# An antibody Fv against a YlxR family protein

The target is a YlxR family protein from Cyanophyceae, possibly a single domain of it: MKPQHRRCLSCRKVAPKNEFWRIVRVYPSRQIQLDQGMGRSAYLCPQASCLQAARQKNRLGRALKAPVPDAVYEQLLARLVHSV

The starting Fv, with each chain numbered sequentially: VH: QVQLQQSDAELVKPGASVKISCKASGYDFTYSMIHWAKQKPEQGLEWIGYINPKNGETKYNEKFKGKATLTADKSSSTAYMQLNSLTSEDSAVYFCKRFWGDHWGQGTTLTVSS VL: DIQMTQSPASLSVSVGETVTITCRASENIKDVLAWYQQKQGKSPQLLVYAAKHLADGVPSRFSGSGSGTQYSLKINSLQSEDFGSYYCQHEGALPHTFGGGTRLEIK

Modelled complex:
Amino acid sequence: MKPQHRRCLSCRKVAPKNEFWRIVRVYPSRQIQLDQGMGRSAYLCPQASCLQAARQKNRLGRALKAPVPDAVYEQLLARLVHSV
Amino acid sequence: QVQLQQSDAELVKPGASVKISCKASGYDFTYSMIHWAKQKPEQGLEWIGYINPKNGETKYNEKFKGKATLTADKSSSTAYMQLNSLTSEDSAVYFCKRFWGDHWGQGTTLTVSS
Amino acid sequence: DIQMTQSPASLSVSVGETVTITCRASENIKDVLAWYQQKQGKSPQLLVYAAKHLADGVPSRFSGSGSGTQYSLKINSLQSEDFGSYYCQHEGALPHTFGGGTRLEIK
Repeated sequence: MKPQHRRCLSCRKVAPKNEFWRIVRVYPSRQIQLDQGMGRSAYLCPQASCLQAARQKNRLGRALKAPVPDAVYEQLLARLVHSV
Repeated sequence: QVQLQQSDAELVKPGASVKISCKASGYDFTYSMIHWAKQKPEQGLEWIGYINPKNGETKYNEKFKGKATLTADKSSSTAYMQLNSLTSEDSAVYFCKRFWGDHWGQGTTLTVSS
Repeated sequence: DIQMTQSPASLSVSVGETVTITCRASENIKDVLAWYQQKQGKSPQLLVYAAKHLADGVPSRFSGSGSGTQYSLKINSLQSEDFGSYYCQHEGALPHTFGGGTRLEIK
């Protein structure tokens, strides 16, 4: 994989990391946050199919080795839907 | 095994209030939002709103503001919907469900009758 | 509010036939669309999420399609257990709006 490239957790697309949403389990608090922070991370395409599959198949929770609150999914959904 | 168990059917008089419960089990209650929907015969489903059990944050369909109040009790893993100033138009089956609809309660029938 | 127009309102068909149910959104809902099946006296059950992805345990004879403002649910080779009501719902904006429903009856 090229430097600065990442893979979508749901669809496996490889692209520059700035094309994805980044979800982080922050060290050491282990809280889940978006975009920034140090810790275990996963990446998702900014589209409904990738986002909803990550929740419905528990892919994000497995990748981060932590439960992911629905508020995180709602926050990402709001980005998608309110984007013009 | 995720389960949402709703309270029993209610028969109430116009003008009264009712509080419907939705008890969650099989997961951490604070991690999934609870949504509520209304179903009248012949009219299908309407979305009422949701509550985030972790912090109590709510969002409502404008149509139900003032009619419905959503609360959650973390210690009992139970979400509640209170309906106020009941009329015959409030007679329906009410469902709770998880975010993105992966699990639904069994429904609670409300009959408003004089 | 985003309106969801679902059609047909009812349909009478035989086992083994292929059925298509449609939902039209008044605005682009970015594929944030679910299909639910509801058998009489029961709660709805999730069939399809994100317009085209089958929920766990849903038979492959069900398929979802569409994008933007037009979406469809297709049932190939209808089985006796498929009779009941079907609803679409968008969850892309508040309020979350359901389609009017489709009652699928045995002919």

All structures and binding effects here are computed, so however plausible they look, they remain unmeasured predictions.

## The heavy-chain loops and their light-chain neighbours

Does heavy-chain Tyr31→Asp/Arg98→Asp disrupt association with the target? Yes, severely, according to the prediction. In the starting design, Tyr31 in CDR-H1 rests against the target's Pro67, Val68 and Pro69, while Arg98 in CDR-H3 sits near the like-charged target Arg55. Reversing that charge looks attractive, but the variant has no reliable modelled pose, and neither mutation can be blamed alone.

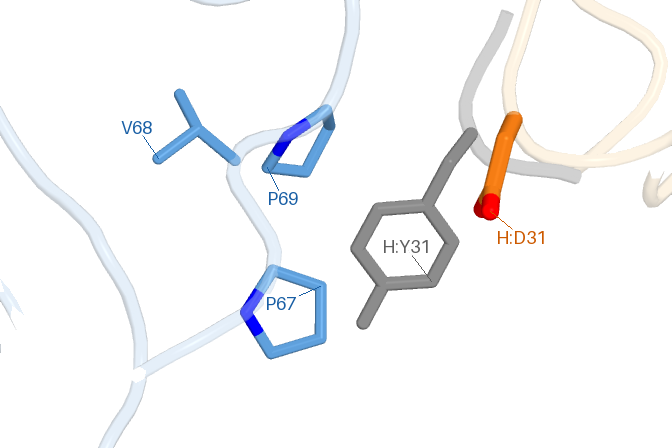
Heavy-chain Tyr31→Asp beside target Pro67, Val68 and Pro69, with the old side chain gray, the new one orange and the target blue. Throughout, dashed lines are the polar contacts of just the one model drawn; some don't hold up in repeat predictions, and the text doesn't count them.

Is heavy-chain Phe99→Gln/Asp102→Tyr a stronger or weaker binder than the best design so far? Far weaker in the prediction, with no convincing pose. Phe99 lies against target Arg55, Asp70, Tyr73 and Glu74, and Asp102 forms a salt bridge with that arginine. Removing both a ring and a charge probably leaves CDR-H3 poorly anchored.

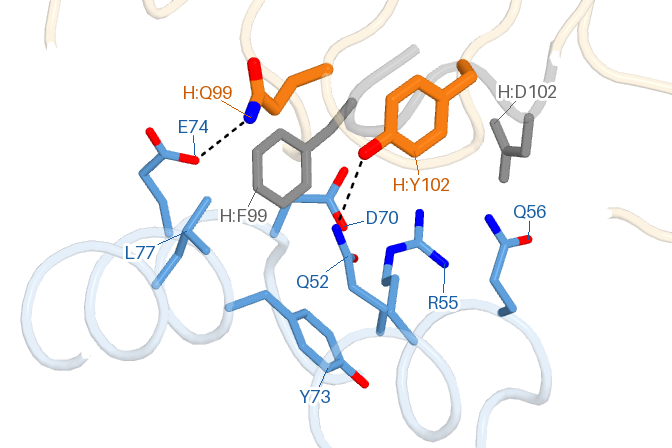
Heavy-chain Phe99→Gln/Asp102→Tyr, with target residues including Arg55, Asp70, Tyr73 and Glu74.

Does heavy-chain Asp102→Glu with light-chain Ala50→Leu/Asp56→Thr bind more tightly? No, predicted binding is much weaker. Glu102 keeps the salt bridge, but in CDR-L2 Thr56 gives up the one to target Lys57, and Leu50 trades target Ser49 for Leu77. The pose shifts, breaking hydrogen bonds from heavy-chain Ser32 and Met33. The bulkier leucine may be pushing the Fv out of place.

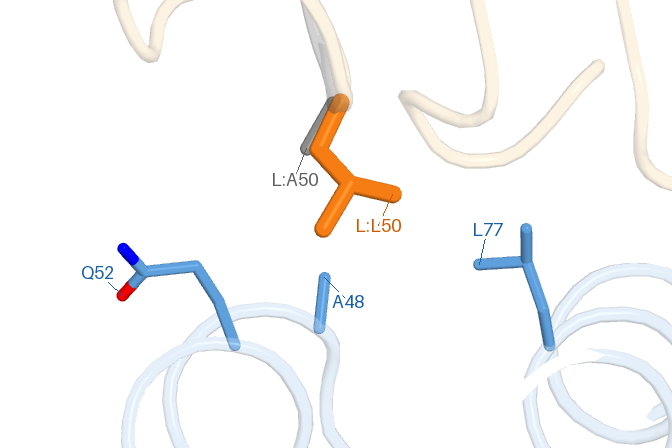
Light-chain Ala50→Leu near target Ala48, Gln52 and Leu77, with the old binder laid onto the new pose.

Does heavy-chain Tyr31→Ser disrupt association? Yes, it is predicted to. The backbone hydrogen bond to target Asp70 survives, but the packing on target Pro67, Val68 and Pro69 disappears. This single mutation suggests that the ring matters, as aromatic rings often stack well on prolines.

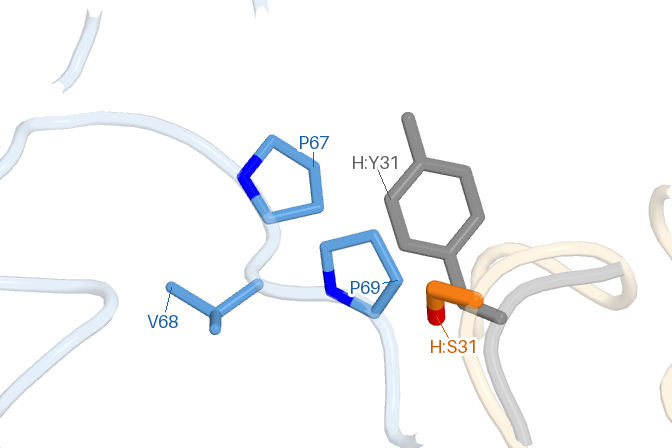
Heavy-chain Tyr31→Ser beside target Pro67, Val68 and Pro69.

Is heavy-chain Ser32→Asp with light-chain Asp31→Asn/Val32→Ile stronger or weaker? Much weaker by prediction, and no dependable pose emerges. Ser32 hydrogen-bonds to target Arg55 and Asp70, so an aspartate here might be repelled by the latter. The CDR-L1 changes could also contribute: Asp31 only grazes the target, but Val32 sits against target Leu77.

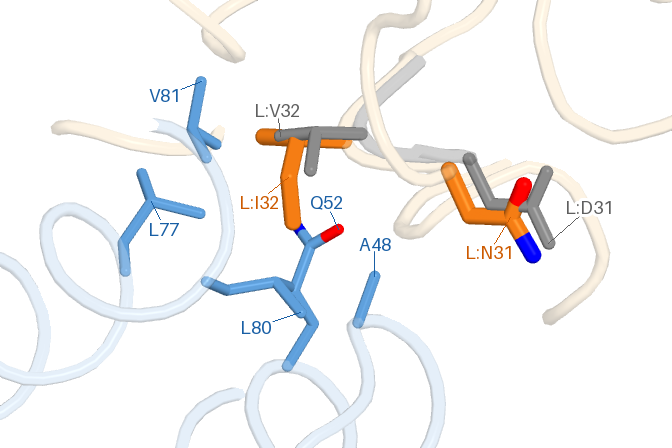
Light-chain Asp31→Asn/Val32→Ile near target Ala48, Gln52 and Leu77, with the variant laid onto the earlier pose.

Does heavy-chain Tyr50→Phe/Asp102→Gly with light-chain Ala93→Gly bind more tightly? No, modelled binding is weaker. Phe50 in CDR-H2 lacks the hydroxyl that bonded to target Glu74, Gly102 cannot pair with target Arg55, and heavy-chain Phe99 stops packing on that arginine. Gly93 in CDR-L3 merely brushes target Val81, which seems poor compensation.

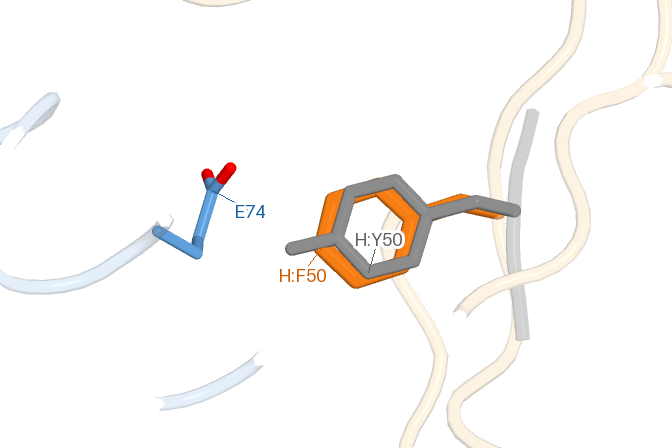
Heavy-chain Tyr50→Phe beside target Glu74.

Does heavy-chain Tyr31→Ala with light-chain Val32→Ile disrupt association? Yes, predicted association suffers. Ile32 keeps target Leu77 and adds Ala48, but Ala31, like serine earlier, retains only the backbone bond to target Asp70. The missing ring is again the likely cost.

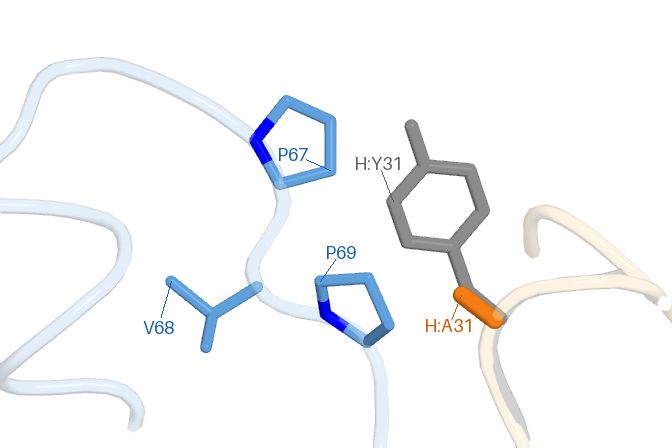
Heavy-chain Tyr31→Ala beside target Pro67, Val68 and Pro69.

Is heavy-chain Asp102→Gln with light-chain Lys30→Arg stronger or weaker? It is expected to be weaker. Neutral Gln102 loses the salt bridge, and heavy-chain Phe99 again loses its packing on target Arg55. In CDR-L1, Lys30 bonds to the backbone of target Leu80 and Ser83, whereas arginine reaches only Leu80. Either loss could matter, and the starting design remains the best so far.

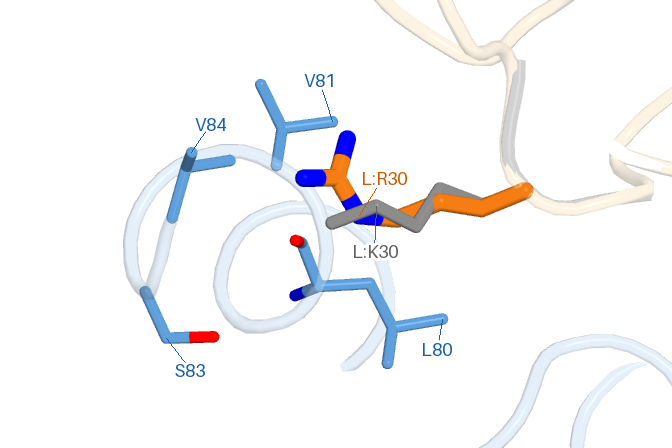
Light-chain Lys30→Arg near target Leu80, Val81, Ser83 and Val84.

## Around CDR-H3 and CDR-L3

Does heavy-chain Met33→Ser/Trp100→Leu with light-chain Leu94→Pro bind more tightly? Yes, the prediction is tighter binding, and these mutations carry forward. Ser33 replaces methionine's packing with a hydrogen bond to target Glu74, while heavy-chain Tyr50 loses its own. Leu100 gives up several of tryptophan's contacts, including target Leu51 and Tyr73, but keeps Gln52 and reaches Leu77, as heavy-chain Phe99 now does too. Pro94, like the leucine before it, makes no lasting contact. Better coverage of the nonpolar target Leu77 may help, though no mutation can take sole credit.

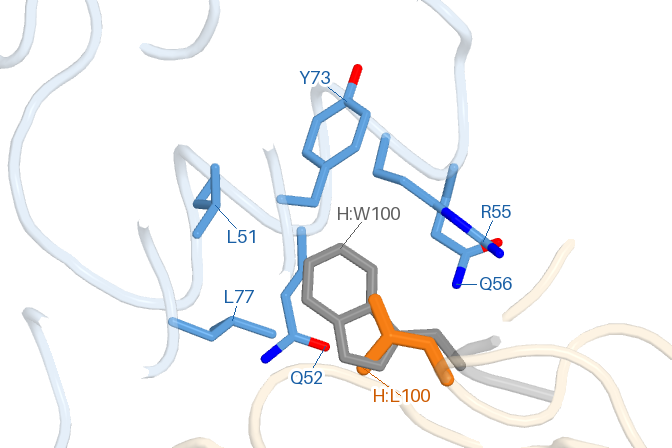
Heavy-chain Trp100→Leu among target residues including Leu51, Gln52, Tyr73 and Leu77.

Does light-chain Ala93→Val disrupt association? No, it is predicted to promote it, and valine stays. Alanine only skims target Val81 and His82, while valine settles against both and against Ala78. Its extra methyl groups appear to fill spare room along this largely nonpolar stretch of helix.

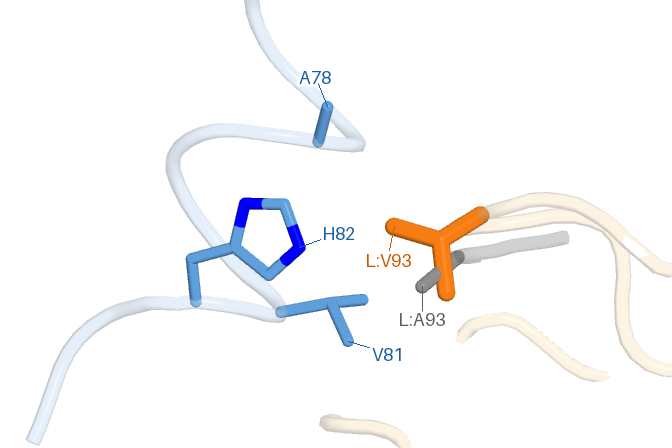
Light-chain Ala93→Val beside target Ala78, Val81 and His82.

## CDR-L1, CDR-L2 and the adjoining framework

Is light-chain Lys30→Tyr stronger or weaker than the best design so far? Weaker, as modelled. Tyrosine lies on target Leu80 and Val81 but loses lysine's hydrogen bonds to Leu80 and Ser83, and light-chain Val32 and Val93 lose some packing. Lysine's amine probably suits the exposed carbonyls at the end of the target helix better than either tyrosine or arginine does.

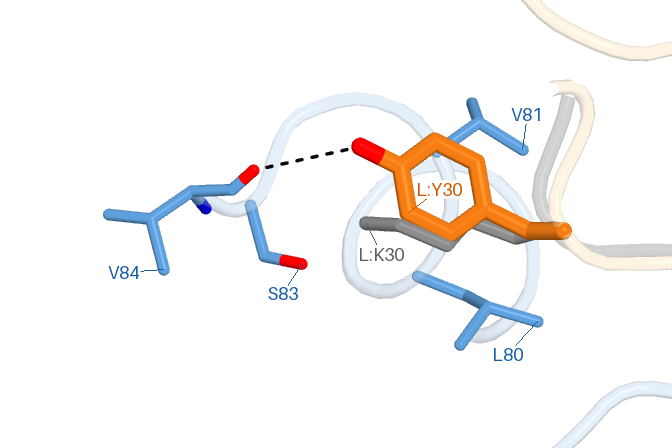
Light-chain Lys30→Tyr near target Leu80, Val81, Ser83 and Val84.

Does light-chain Asp31→Gly/Tyr49→Arg bind more tightly? No, computed binding is far weaker. Position 31 has little contact either way, but the framework residue Tyr49 covers target Gln52, Ala53 and Gln56. Arginine keeps only Gln52 and brings positive charge near target Arg55, while heavy-chain Phe99 loses its backbone bond to that residue. Lost packing and repulsion may both contribute.

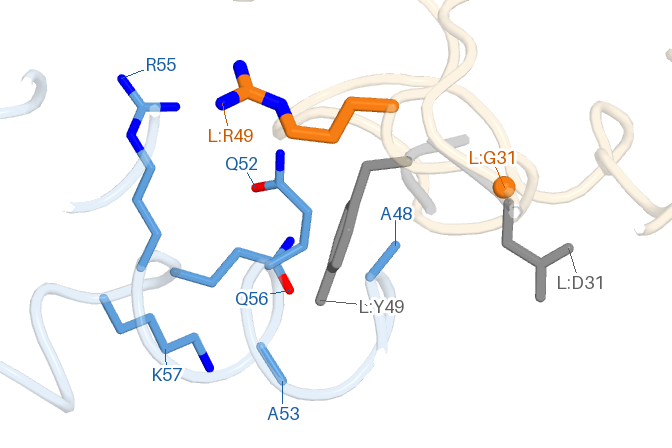
Light-chain Asp31→Gly/Tyr49→Arg near target Ala48, Gln52, Ala53, Arg55 and Gln56.

Does light-chain Tyr49→Gln disrupt association? Yes, the predicted disruption is large. Glutamine hydrogen-bonds to target Gln52 but leaves Ala53 and Gln56 uncovered. Heavy-chain Phe99 again loses its backbone bond, and Leu100 comes away from target Gln52 and Leu77. Since a neutral replacement also does badly, the ring itself seems important, perhaps to support CDR-H3 as well.

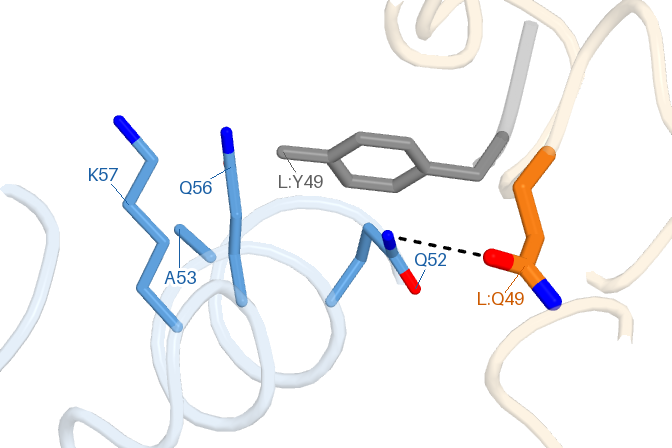
Light-chain Tyr49→Gln beside target Gln52, Ala53, Gln56 and Lys57.

Is light-chain Ala50→Arg stronger or weaker? Far weaker in the prediction, with no trustworthy pose. Alanine nestles against target Ala48, Ser49 and Gln52. Together with the earlier leucine variant, this suggests there is room only for a small side chain.

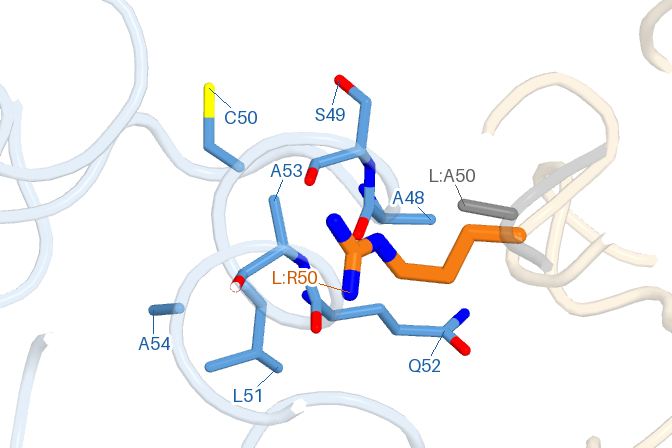
Light-chain Ala50→Arg against target Ala48 through Ala54, with the variant laid onto the earlier pose.

## Around target Asp70 and Glu74

Does heavy-chain Ser32→Tyr/Ser33→Tyr bind more tightly? No, predicted binding is much weaker. The serines hydrogen-bond to target Asp70 and Glu74, respectively. Both tyrosines instead lean on Asp70, with only a backbone bond from Tyr33, and heavy-chain Phe99 and Leu100 lose some packing. These acids seem better served by small hydrogen-bond donors at these positions.

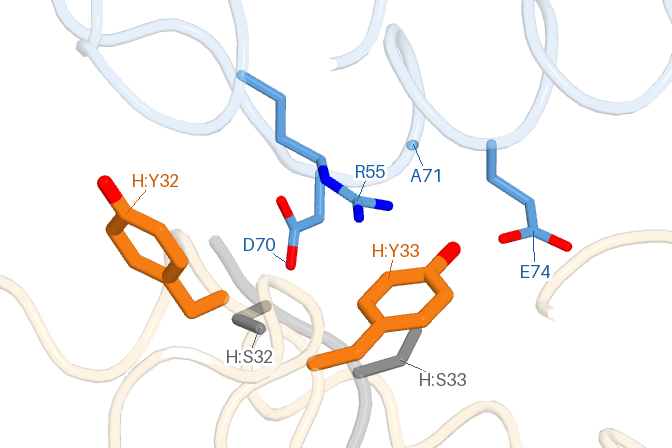
Heavy-chain Ser32→Tyr/Ser33→Tyr near target Arg55, Asp70, Ala71 and Glu74.

Does heavy-chain Asn52→His with light-chain His53→Glu disrupt association? No, predicted association improves, and both mutations are kept. Asn52 in CDR-H2 has no stable contact, whereas histidine rests on target Ala71 and hydrogen-bonds to Glu74. Glu53 touches target Ser49 just as its predecessor did. The new contacts point to His52, although it is not tested alone.

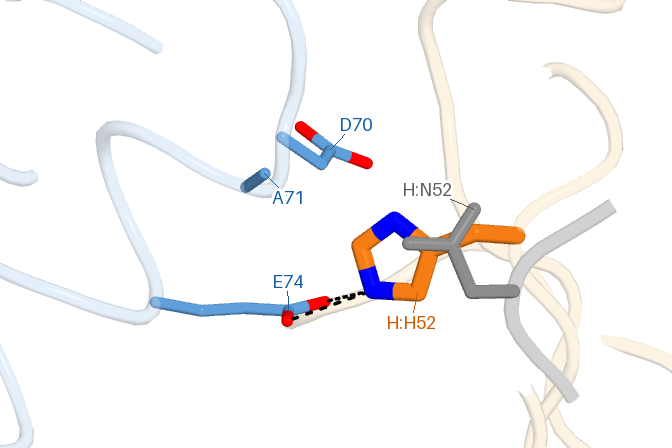
Heavy-chain Asn52→His beside target Asp70, Ala71 and Glu74.

## The whole interface

The best design overall combines heavy-chain Met33→Ser/Asn52→His/Trp100→Leu with light-chain His53→Glu/Ala93→Val/Leu94→Pro. It has a confidently modelled interface and is predicted to bind far better than the starting Fv.

Its sequence is: VH: QVQLQQSDAELVKPGASVKISCKASGYDFTYSSIHWAKQKPEQGLEWIGYIHPKNGETKYNEKFKGKATLTADKSSSTAYMQLNSLTSEDSAVYFCKRFLGDHWGQGTTLTVSS VL: DIQMTQSPASLSVSVGETVTITCRASENIKDVLAWYQQKQGKSPQLLVYAAKELADGVPSRFSGSGSGTQYSLKINSLQSEDFGSYYCQHEGVPPHTFGGGTRLEIK

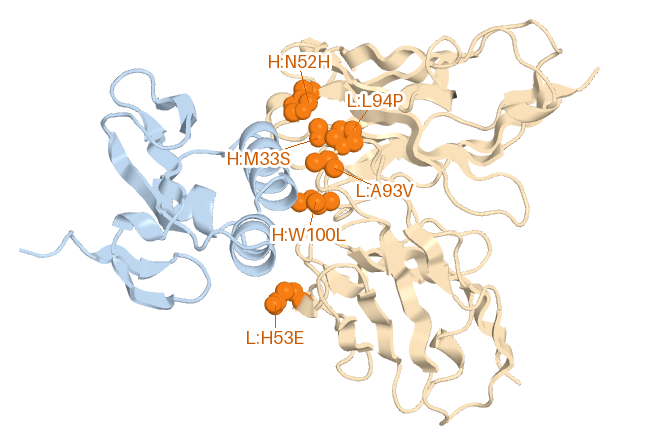
The final complex, with the target pale blue, the binder pale orange and the changed side chains as orange spheres.

For this target, the predictions favor aromatic rings at heavy-chain 31, over the target's prolines, and light-chain 49, over target Gln52, Ala53 and Gln56. They favor alanine at light-chain 50, valine at light-chain 93 against target Ala78, Val81 and His82, and lysine at light-chain 30 near the helix end.

With less certainty, since these positions change only alongside others, they favor heavy-chain Phe99 and Leu100 around target Leu77, and hydrogen-bond donors at heavy-chain 32, 33 and 52 for target Asp70 and Glu74. The same caution applies to the salt bridges from heavy-chain Asp102 to target Arg55 and from light-chain Asp56 to target Lys57.

The changes to avoid are stripping the rings from heavy-chain 31 or light-chain 49, crowding light-chain 50, and replacing the CDR-H1 serines or light-chain Lys30 with bulky side chains that sacrifice their hydrogen bonds.